# Side-chain edits to an antibody Fv against 3-oxoacyl-ACP synthase

The surface this antibody Fv covers on 3-oxoacyl-ACP synthase from the Bacillus cereus group is largely helical, with acidic and hydrophobic side chains lying beside short strands and a connecting loop. All structures and effects on binding described here, however reasonable they look, are computed rather than measured.

Target sequence: MGINELIEEQTKIKRPILTPEEQEIIEKKIIDSYTSESEILLTYFEDGRLLTCYMTVVNMNSLKRSITCTDPYHNKIKINFKDIIHIQ

Starting design: VH: QVQLVESGGGVVQPGRSLRLSCAASGFSSNYLHMHWVRQAPGKGLEWVAVIYLLSGTISYIESVKGRFTISRDNSKNTLYLQMNSLRVEDTAVYYCALLGVPRKGLTGNWGQGTLVTVSS VL: DVVMTQSPLSLAVTLGQPASISCRSTQSLVDSNGDTELNWFQQRPGQSPRRLIYKASNRDSGVPDRFSGSESGTDFTLKISRVEAEDVGLYYCMQSLKIPYTFGQGTKVEIK

Modelled complex:
């Protein structure tokens, strides 16, 4: 492990823990984005960091508890629900 | 087109149990928050419980906490309400319902309801 | 809990005339997106409820344009511009902002 990799490891955070009420709000906003085909600003946890991107929800999988989104460049991104921290 | 069909109602004595089912057809498991809502004879509507699809979060009205259990079998698109320690005041038609924002091809759906009568 | 209060509880209307039903909440129903989480349901005699209006003013699919919803603060109104025979039944408002979701008492609409 190089020095740059060690520094990156030292700046990583743990996944934030949300209350049931916070998760309810997030799930409602996901459904609204899917239904209205509206873009949302989604913050999610990935590999020890929080990432924030504009996304449109195009599918949901309740069995796997995940969503599929598209970004402004039309890439499809699959995000586990437990990793979604905030939606603006 | 989505159809919701409730079953499992009947006449029982206080303290007994019933299990209600709501079968959804024409529905992908990827899309629906289903709620239980009840209506006592000649009375208004009362929200009872929900289970969220993505989070799995469960909420109840206070009067049924500890007695009722909501669950869902996503492989069967079926919502359940296990009702224990039934009381006379639980007498109602029980509906399963989609109460969320309209989704593509899925709007405002309620089942026909199933009657639960709790009497001695 | 959010309390929803409807008025009137009973309304007799002449066919073809307008009808107006009011609903008031004990608190703001505006969510973090600026959307108002207020719904209107119709229950015809012997039938299950159906949704007429979501987010205070949006008609659900298949709902005739004679139905409209409006809001002013915590006061909400369902209007039927020209009542038809099929509009007889019970009407409920419901807030969907906070668990537990709560309904108004209902308004019975009849043809006189």
């Amino acid at each position: 492990m190089g020095i740059n990799e060690l520094i990156e490891e030292q700046t990583k955070i743990k996944r934030p823990i949300l209350t049931p009420e916070e998760q309810e709000i997030i799930e409602k906003k996901i459904i609204d984005s899917y239904t209205s085909e509206s873009e949302i600003l989604l913050t999610y946890f990935e590999d020890g960091r929080l990432l924030t991107c504009y996304m449109t929800v195009v599918n949901m999988n309740s069995l796997k508890r995940s969503i599929t989104c598209t970004d402004p460049y039309h890439n499809k991104i699959k995000i586990n629900f437990k990793d979604i921290i905030h939606i603006q | 087109q989505v159809q919701l069909v409730e079953s499992g109602g009947g006449v029982v004595q206080p303290g007994r149990s019933l299990r209600l089912s709501c079968a959804a057809s024409g529905f992908s498991s990827n899309y629906l928050h289903m709620h239980w809502v009840r209506q006592a004879p000649g009375k208004g509507l009362e929200w009872v419980a929900v289970i969220y699809l993505l989070s799995g979060t469960i909420s109840y009205i206070e009067s049924v906490k500890g007695r009722f259990t909501i669950s869902r079998d996503n492989s069967k698109n079926t919502l359940y309400l296990q009702m224990n320690s039934l009381r006379v005041e639980d007498t109602a038609v029980y509906y399963c319902a989609l109460l969320g924002v309209p989704r593509k091809g899925l709007t405002g759906n309620w089942g026909q309801g199933t009657l639960v009568t709790v009497s001695s | 809990d959010v309390v929803m209060t409807q008025s009137p509880l009973s309304l007799a209307v002449t066919l073809g005339q307008p009808a107006s039903i009011s609903c008031r909440s004990t608190q703001s129903l505006v969510d973090s997106n600026g959307d108002t989480e207020l719904n209107w349901f119709q229950q015809r005699p012997g039938q299950s409820p159906r949704r007429l209006i979501y987010k205070a003013s949006n008609r659900d699919s298949g709902v005739p344009d004679r139905f409209s919803g409006s809001e002013s603060g915590t006061d909400f109104t369902l209007k039927i511009s020209r009542v038809e025979a099929e509009d007889v039944g019970l009407y409920y408002c419901m807030q969907s902002l906070k668990i537990p979701y709560t309904f108004g008492q209902g308004t019975k609409v009849e043809i006189k």

Binder residues are marked HC (heavy chain) or LC (light chain) and numbered sequentially along each chain; unmarked residues belong to the target. Each variant is made from, and compared with, the best design so far, called the reference.

## LC asparagine 33 to threonine

In CDR-L1, LC Asn33 only grazes Lys29 and Gln88. With threonine here, the variant ranks better and becomes the reference. LC Thr33 packs against both and hydrogen-bonds to Lys29, which loses its bond to LC Ser32 but gains salt bridges with LC Asp31 and LC Asp35. Fuller engagement of that lysine probably helps.

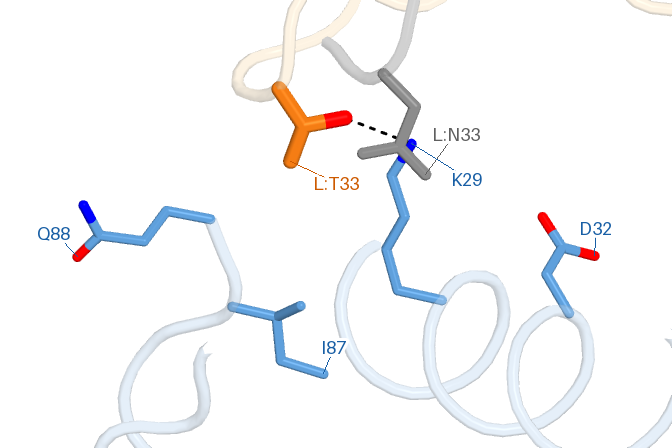
LC asparagine 33 to threonine near Lys29, Asp32 and Gln88, with the old side chain gray, the new one orange and target residues blue. Each close-up shows one of several predicted models, with close polar atoms joined by dashes; the text follows the consensus of the predictions, so the two can differ.

## HC asparagine 30 to aspartate and leucine 54 to alanine

HC Asn30 in CDR-H1 brushes Met60. HC Leu54 in CDR-H2 nestles among Glu27, Ile30, Arg65, Ile67 and Phe81, its backbone bonding to Glu27 and Arg65. The pair of edits ranks far worse and is dropped. No reliable pose emerges. Lost leucine packing is a plausible cause, though the added negative charge may contribute.

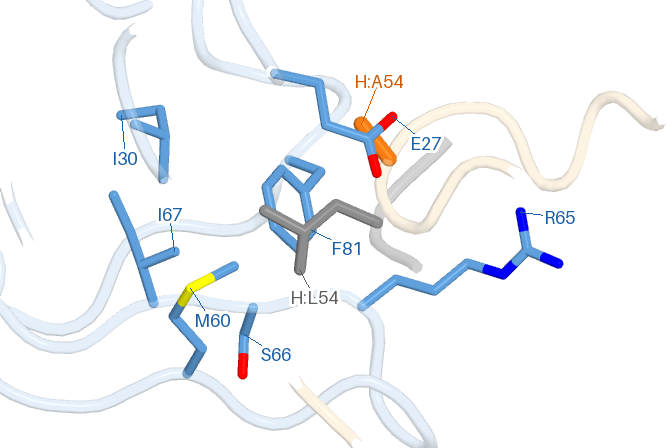
HC leucine 54 to alanine among Glu27, Ile30, Arg65, Ile67 and Phe81.

## HC glycine 56 to glutamine

HC Gly56 in CDR-H2 scarcely reaches Arg65. Glutamine leaves the ranking about level and is not adopted. It lies against Arg65, and HC Ser55 gains contact with Gln23, but HC Val101 lets go of Asp32, perhaps cancelling the gain.

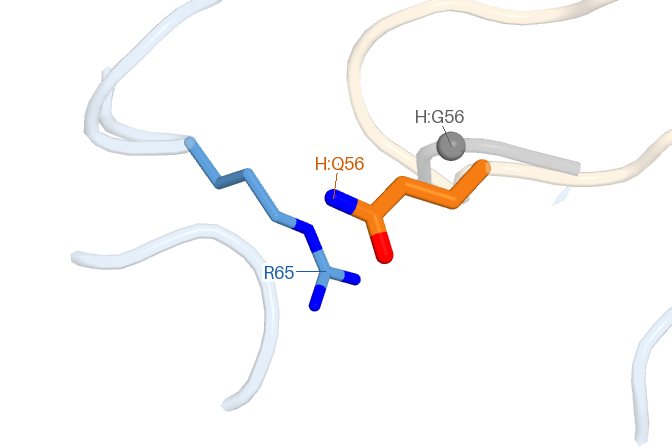
HC glycine 56 to glutamine beside Arg65.

## HC leucine 32 to isoleucine, histidine 33 to glutamine and tyrosine 52 to lysine

In CDR-H1, HC Leu32 has no lasting contact and HC His33 rests on Ile31; in CDR-H2, HC Tyr52 lies against Glu24 and Glu27. The variant comes out ahead in the prediction, and all three edits are kept.

The pose shifts: HC Ile32 takes over Ile31, HC Gln33 disengages, and HC Lys52 forms a salt bridge with Glu24. HC Ser29 also reaches Met60 and Asn61, while HC Leu54 leaves Ile30. Lysine plausibly suits the acidic helix, but no edit can be credited alone.

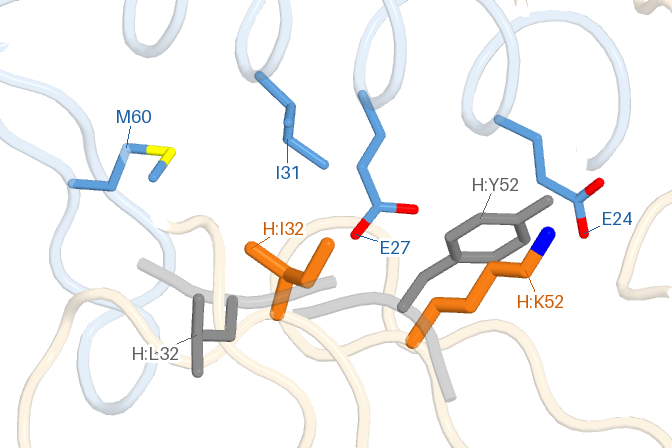
HC tyrosine 52 to lysine and leucine 32 to isoleucine, with Glu24, Glu27, Ile31 and Met60.

## HC glycine 56 to glutamine and isoleucine 58 to lysine

Within CDR-H2, HC Gly56 still skims Arg65, and HC Ile58 has no stable partner. Together these edits rank better and enter the reference. HC Gln56 packs against and hydrogen-bonds to Arg65, while HC Lys58 remains unpaired. Since glutamine alone made little difference earlier, the gain may depend on the lysine's charge or on the shifted pose.

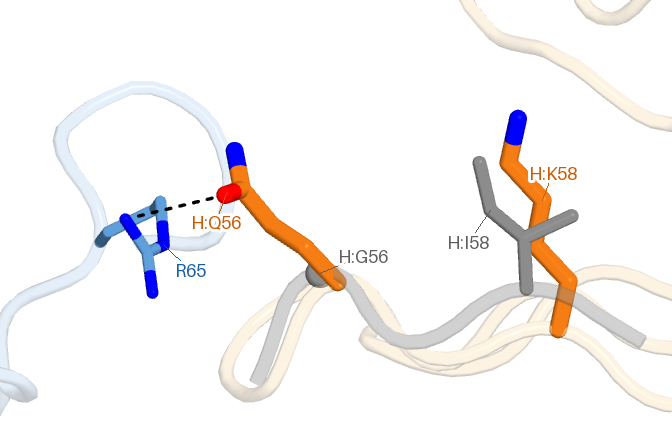
HC glycine 56 to glutamine and isoleucine 58 to lysine, with Arg65.

## HC arginine 103 to lysine, HC glycine 108 to aspartate and LC isoleucine 99 to threonine

HC Arg103 in CDR-H3 lies against Tyr34 and Glu37, bonding to the former's backbone and forming a salt bridge with the latter. HC Gly108 (CDR-H3) and LC Ile99 (CDR-L3) lack persistent contacts. The prediction puts this variant ahead, making it the reference. HC Lys103 reproduces the arginine's contacts, the other two stay disengaged, and HC Asn30 loses its bonds to Asn59 and Met60. The contacts do not explain the improvement.

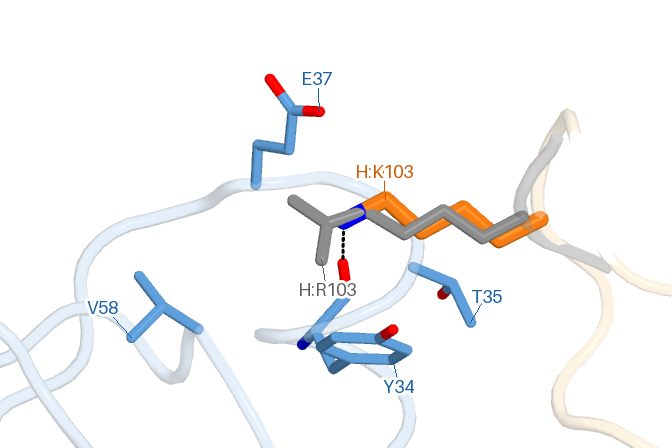
HC arginine 103 to lysine near Tyr34, Thr35 and Glu37.

## HC valine 101 to isoleucine, LC serine 32 to glutamine and LC aspartate 35 to glutamate

HC Val101 in CDR-H3 touches Ile31, Tyr34, Thr35 and Met60, whereas neither CDR-L1 residue holds a contact. The ranking hardly moves, and the reference stands. HC Ile101 retains only Tyr34 and Met60, LC Gln32 grazes Ile25 and Lys29, and LC Glu35 finds no partner. The longer side chains seem to add little.

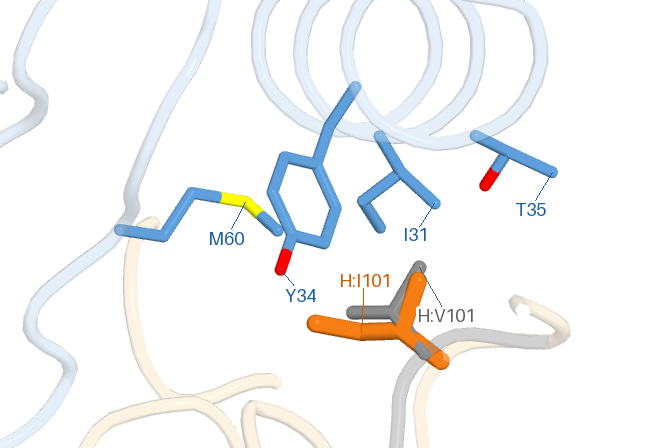
HC valine 101 to isoleucine among Ile31, Tyr34, Thr35 and Met60.

## LC aspartate 31 to alanine

LC Asp31 in CDR-L1 forms a salt bridge with Lys28 but sits near the like-charged Asp32. Alanine ranks about the same and is not retained. It barely reaches Lys28, while LC Asp35 gains a hydrogen bond to Ser36. Removing an attraction and a repulsion together may be an even trade.

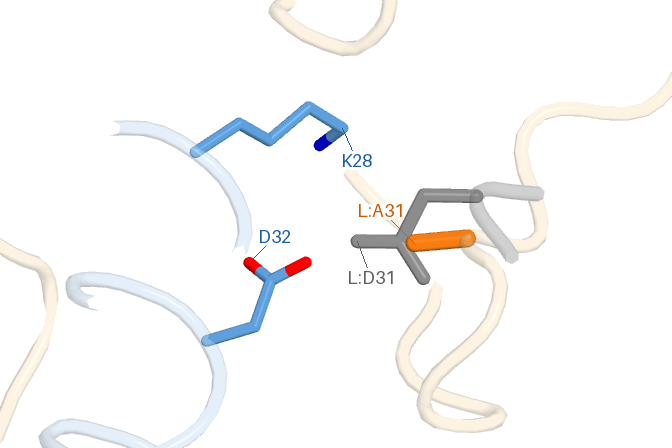
LC aspartate 31 to alanine beside Lys28 and Asp32.

## LC threonine 33 to arginine

LC Thr33 now rests on Asp32. With arginine, the variant comes out roughly level, leaving the reference unchanged. LC Arg33 keeps that contact and adds hydrogen bonds to Ser36 and Ser38, whose value may be offset by the cost of ordering a long, flexible side chain.

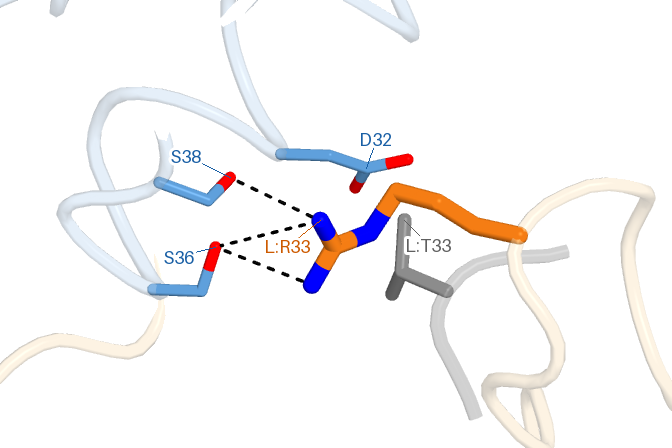
LC threonine 33 to arginine with Asp32, Ser36 and Ser38.

## HC serine 55 to asparagine and leucine 106 to tyrosine

HC Ser55 in CDR-H2 fits against Gln23, Glu27 and Phe81, bonding to Glu27 through both backbone and hydroxyl. HC Leu106 in CDR-H3 leans on Tyr34. This variant falls far behind in the prediction and is discarded. HC Asn55 still bonds to Glu27 but packs only against Phe81, HC Leu54 loses its backbone bond to Glu27, and HC Tyr106 leaves Tyr34. A poorer fit at either site could be responsible.

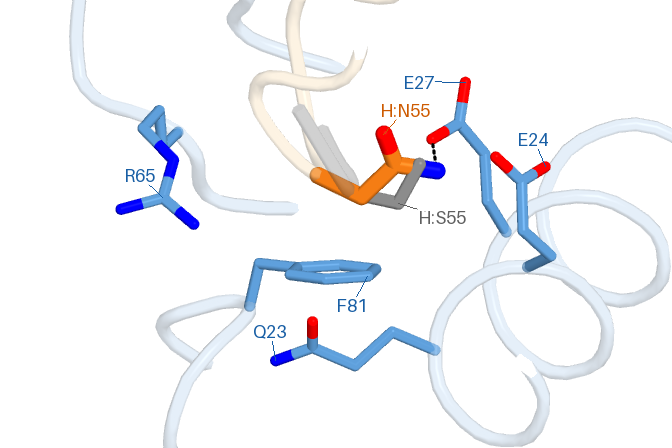
HC serine 55 to asparagine near Gln23, Glu27 and Phe81.

## HC serine 29 to phenylalanine, HC isoleucine 32 to leucine and LC threonine 33 to asparagine

HC Ser29 in CDR-H1 touches Asn61 and bonds through its backbone to Ser62. HC Ile32 packs against Ile31 and Met60, and LC Thr33 against Asp32. The combination ranks far worse and is set aside. Although LC Asn33 hydrogen-bonds to Asp32, both edited HC positions lose their contacts, suggesting that CDR-H1's hold on the target matters.

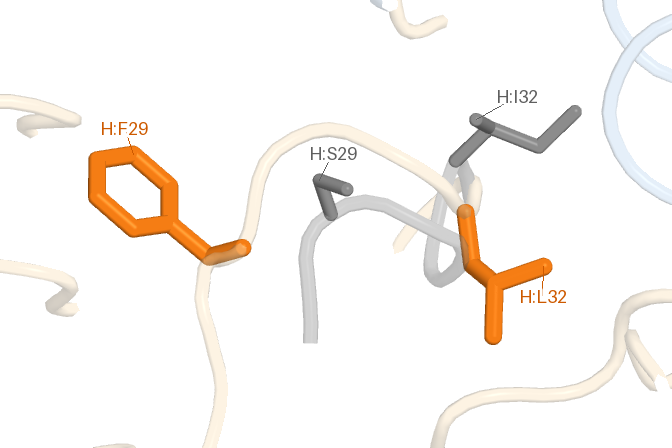
HC isoleucine 32 to leucine and serine 29 to phenylalanine, with the old binder laid onto the new pose and no target residue near enough to draw.

## HC phenylalanine 27 to leucine and LC aspartate 31 to alanine

HC Phe27 in CDR-H1 brushes Ser62 and Leu63, while LC Asp31 pairs with Lys28 near Asp32. The result is a near tie, so neither edit is kept. Neither new residue holds a contact, which suggests that both positions are peripheral.

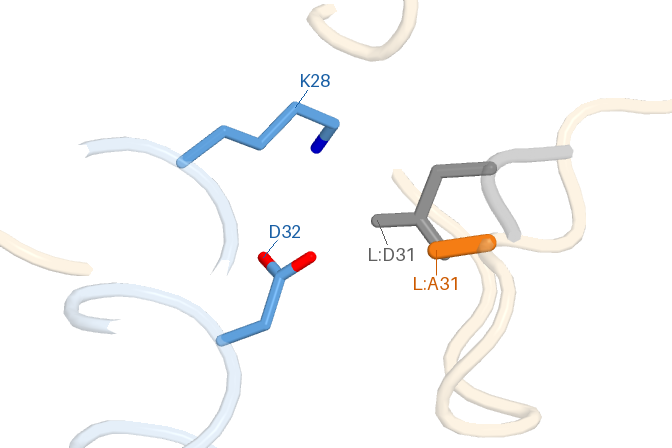
LC aspartate 31 to alanine, shown with Lys28 and Asp32.

## HC serine 29 to histidine

HC Ser29 lies against Asn61, its backbone bonded to Ser62. Histidine ranks about equally, and serine stays. HC His29 preserves these contacts and adds Leu63, while HC Val101 loses Thr35. The position seems to tolerate a larger side chain provided the backbone bonds survive.

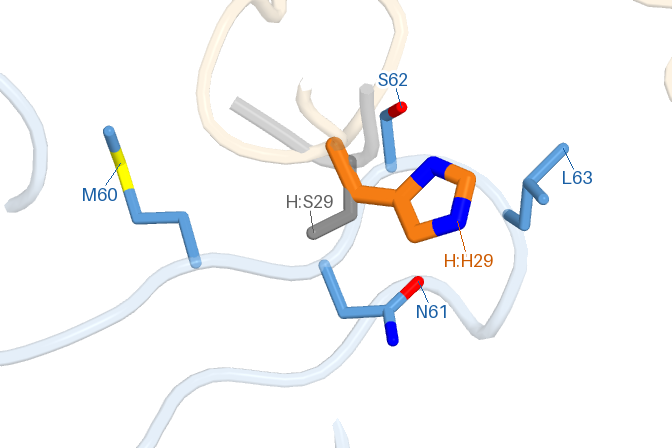
HC serine 29 to histidine beside Met60, Asn61, Ser62 and Leu63.

## HC serine 55 to threonine

HC Ser55 offers its hydroxyl to Glu27 while touching Gln23 and Phe81. Threonine ranks worse and is not carried forward. Packing and the backbone bond persist, but the side-chain bond to Glu27 disappears, and new HC Asn30 contacts do not compensate. The extra methyl group may turn the hydroxyl away in a tight site.

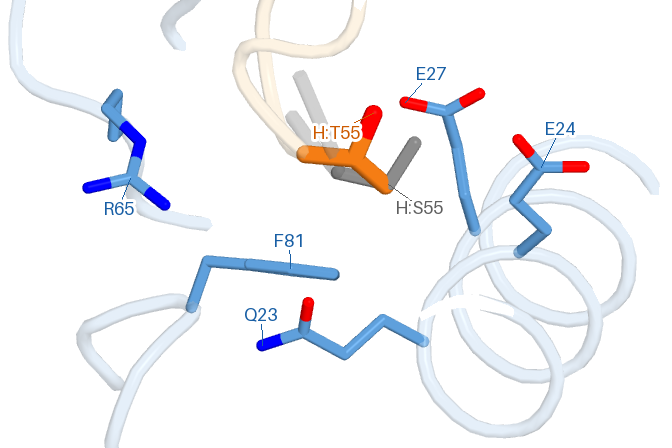
HC serine 55 to threonine near Gln23, Glu27 and Phe81.

## LC lysine 55 to glutamate

LC Lys55 in CDR-L2 hydrogen-bonds to Thr35. Reversing its charge brings the variant out ahead, and it becomes the reference. LC Glu55 only grazes Thr35, but HC Asn30 regains bonds to Asn59 and Met60, and framework HC Arg72 bonds to the Ser62 backbone. LC Glu37 no longer sits close to the like-charged Asp32, while HC Lys103 leaves Tyr34. The benefit is probably indirect.

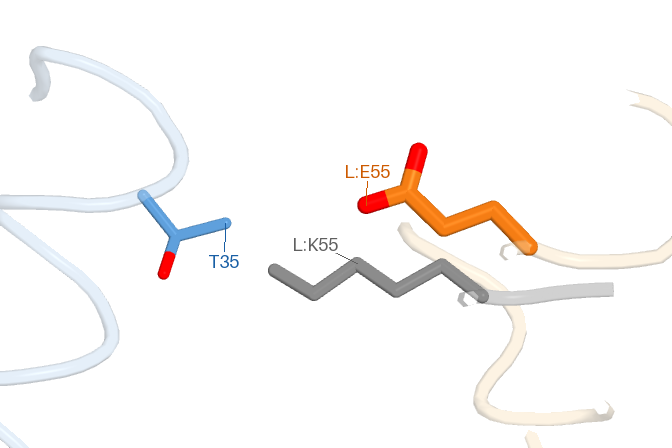
LC lysine 55 to glutamate beside Thr35.

## HC glutamine 56 to tyrosine, HC lysine 103 to arginine and LC threonine 33 to isoleucine

HC Gln56 rests on Arg65, HC Lys103 on Thr35 and LC Thr33 on Asp32. The variant comes out far behind and is dropped. HC Tyr56 and LC Ile33 keep their partners, but HC Arg103 disengages, and the hydrogen bonds from HC Asn30 and HC Arg72 vanish. Those losses may contribute, although no single edit can be blamed.

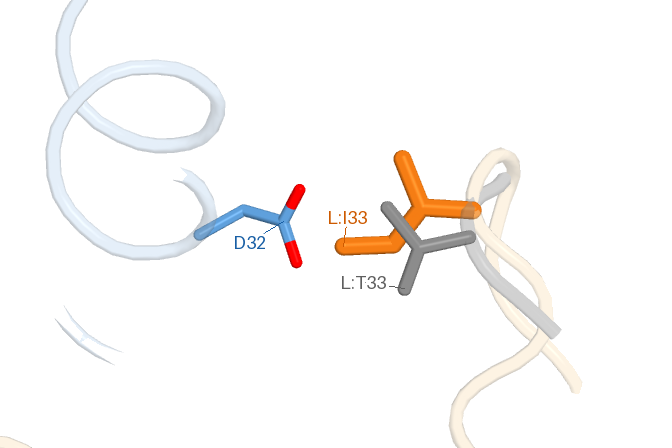
LC threonine 33 to isoleucine near Asp32, with the old binder laid onto the new pose.

## HC leucine 53 to threonine, serine 55 to proline and serine 59 to asparagine

Along CDR-H2, HC Leu53 touches Ser62, HC Ser55 bonds to Glu27, and HC Ser59 skims Glu24. These edits rank far worse, and the reference holds. The binder cannot be placed with confidence. Proline lacks both a hydroxyl and a backbone amide hydrogen, so it probably disrupts bonding to Glu27, though the other edits may also hurt.

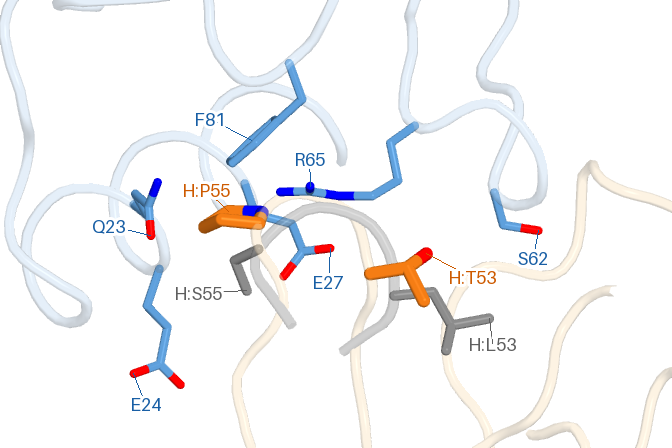
HC serine 55 to proline and leucine 53 to threonine near Glu27, Ser62 and Phe81, with the variant laid onto the earlier design's pose.

## HC leucine 53 to histidine

HC Leu53 packs against Ser62 in the target's loop. Histidine alone puts the variant far behind, and it is not kept. HC His53 still touches Ser62, while HC Leu106 loses Tyr34. A rigid, polar ring may fit less well than leucine, but the contacts hardly explain so large a drop.

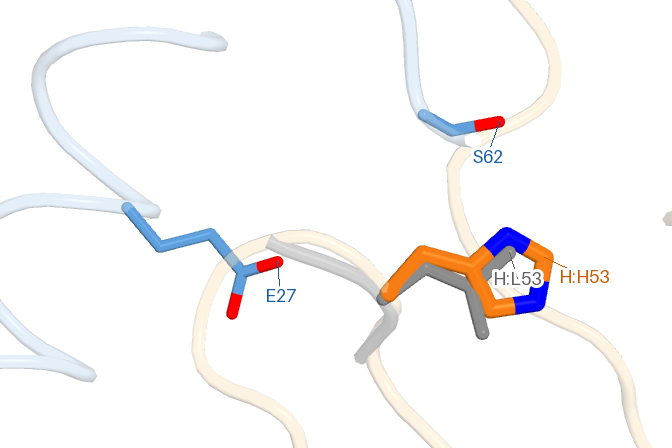
HC leucine 53 to histidine with Glu27 and Ser62.

## The resulting design and the target's preferences

The best design is the reference established by LC lysine 55 to glutamate. It ranks far better than the start, and its interface is predicted with confidence. It carries HC Ile32, Gln33, Lys52, Gln56, Lys58, Lys103 and Asp108, together with LC Thr33, Glu55 and Thr99.

Final design: VH: QVQLVESGGGVVQPGRSLRLSCAASGFSSNYIQMHWVRQAPGKGLEWVAVIKLLSQTKSYIESVKGRFTISRDNSKNTLYLQMNSLRVEDTAVYYCALLGVPKKGLTDNWGQGTLVTVSS VL: DVVMTQSPLSLAVTLGQPASISCRSTQSLVDSTGDTELNWFQQRPGQSPRRLIYEASNRDSGVPDRFSGSESGTDFTLKISRVEAEDVGLYYCMQSLKTPYTFGQGTKVEIK

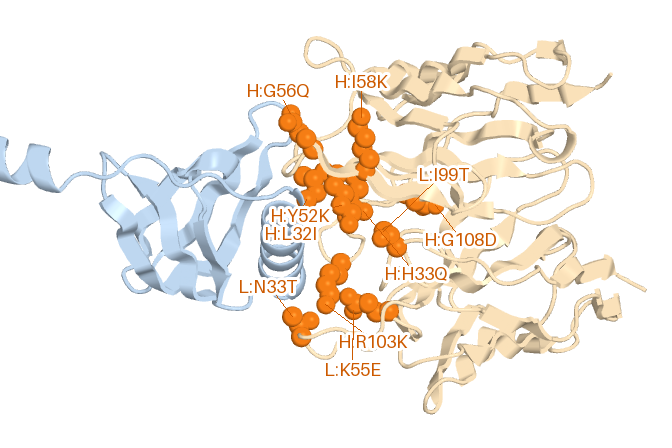
The final complex, with the target pale blue, the binder pale orange and side chains that differ from the start as orange spheres.

The predictions favor an interface centered on CDR-H2. The clearest preferences are leucine at HC 53 against Ser62 and a small serine at HC 55 bonding to Glu27. Combined edits also support a bulky hydrophobic residue at HC 54 against Phe81, a positive charge at HC 52 facing Glu24, glutamine at HC 56 beside Arg65, and isoleucine at HC 32 over Ile31 and Met60.

Around this core, they favor hydrogen bonds from CDR-H1 to Asn59, Met60 and Ser62, CDR-H3 packing over Tyr34 and Thr35, threonine or arginine at LC 33, and glutamate over lysine at LC 55. Extra peripheral contacts bring little predicted gain. The edits to avoid are those that enlarge HC Ser55, put histidine at HC 53 or, less certainly, shorten HC Leu54 or loosen CDR-H1.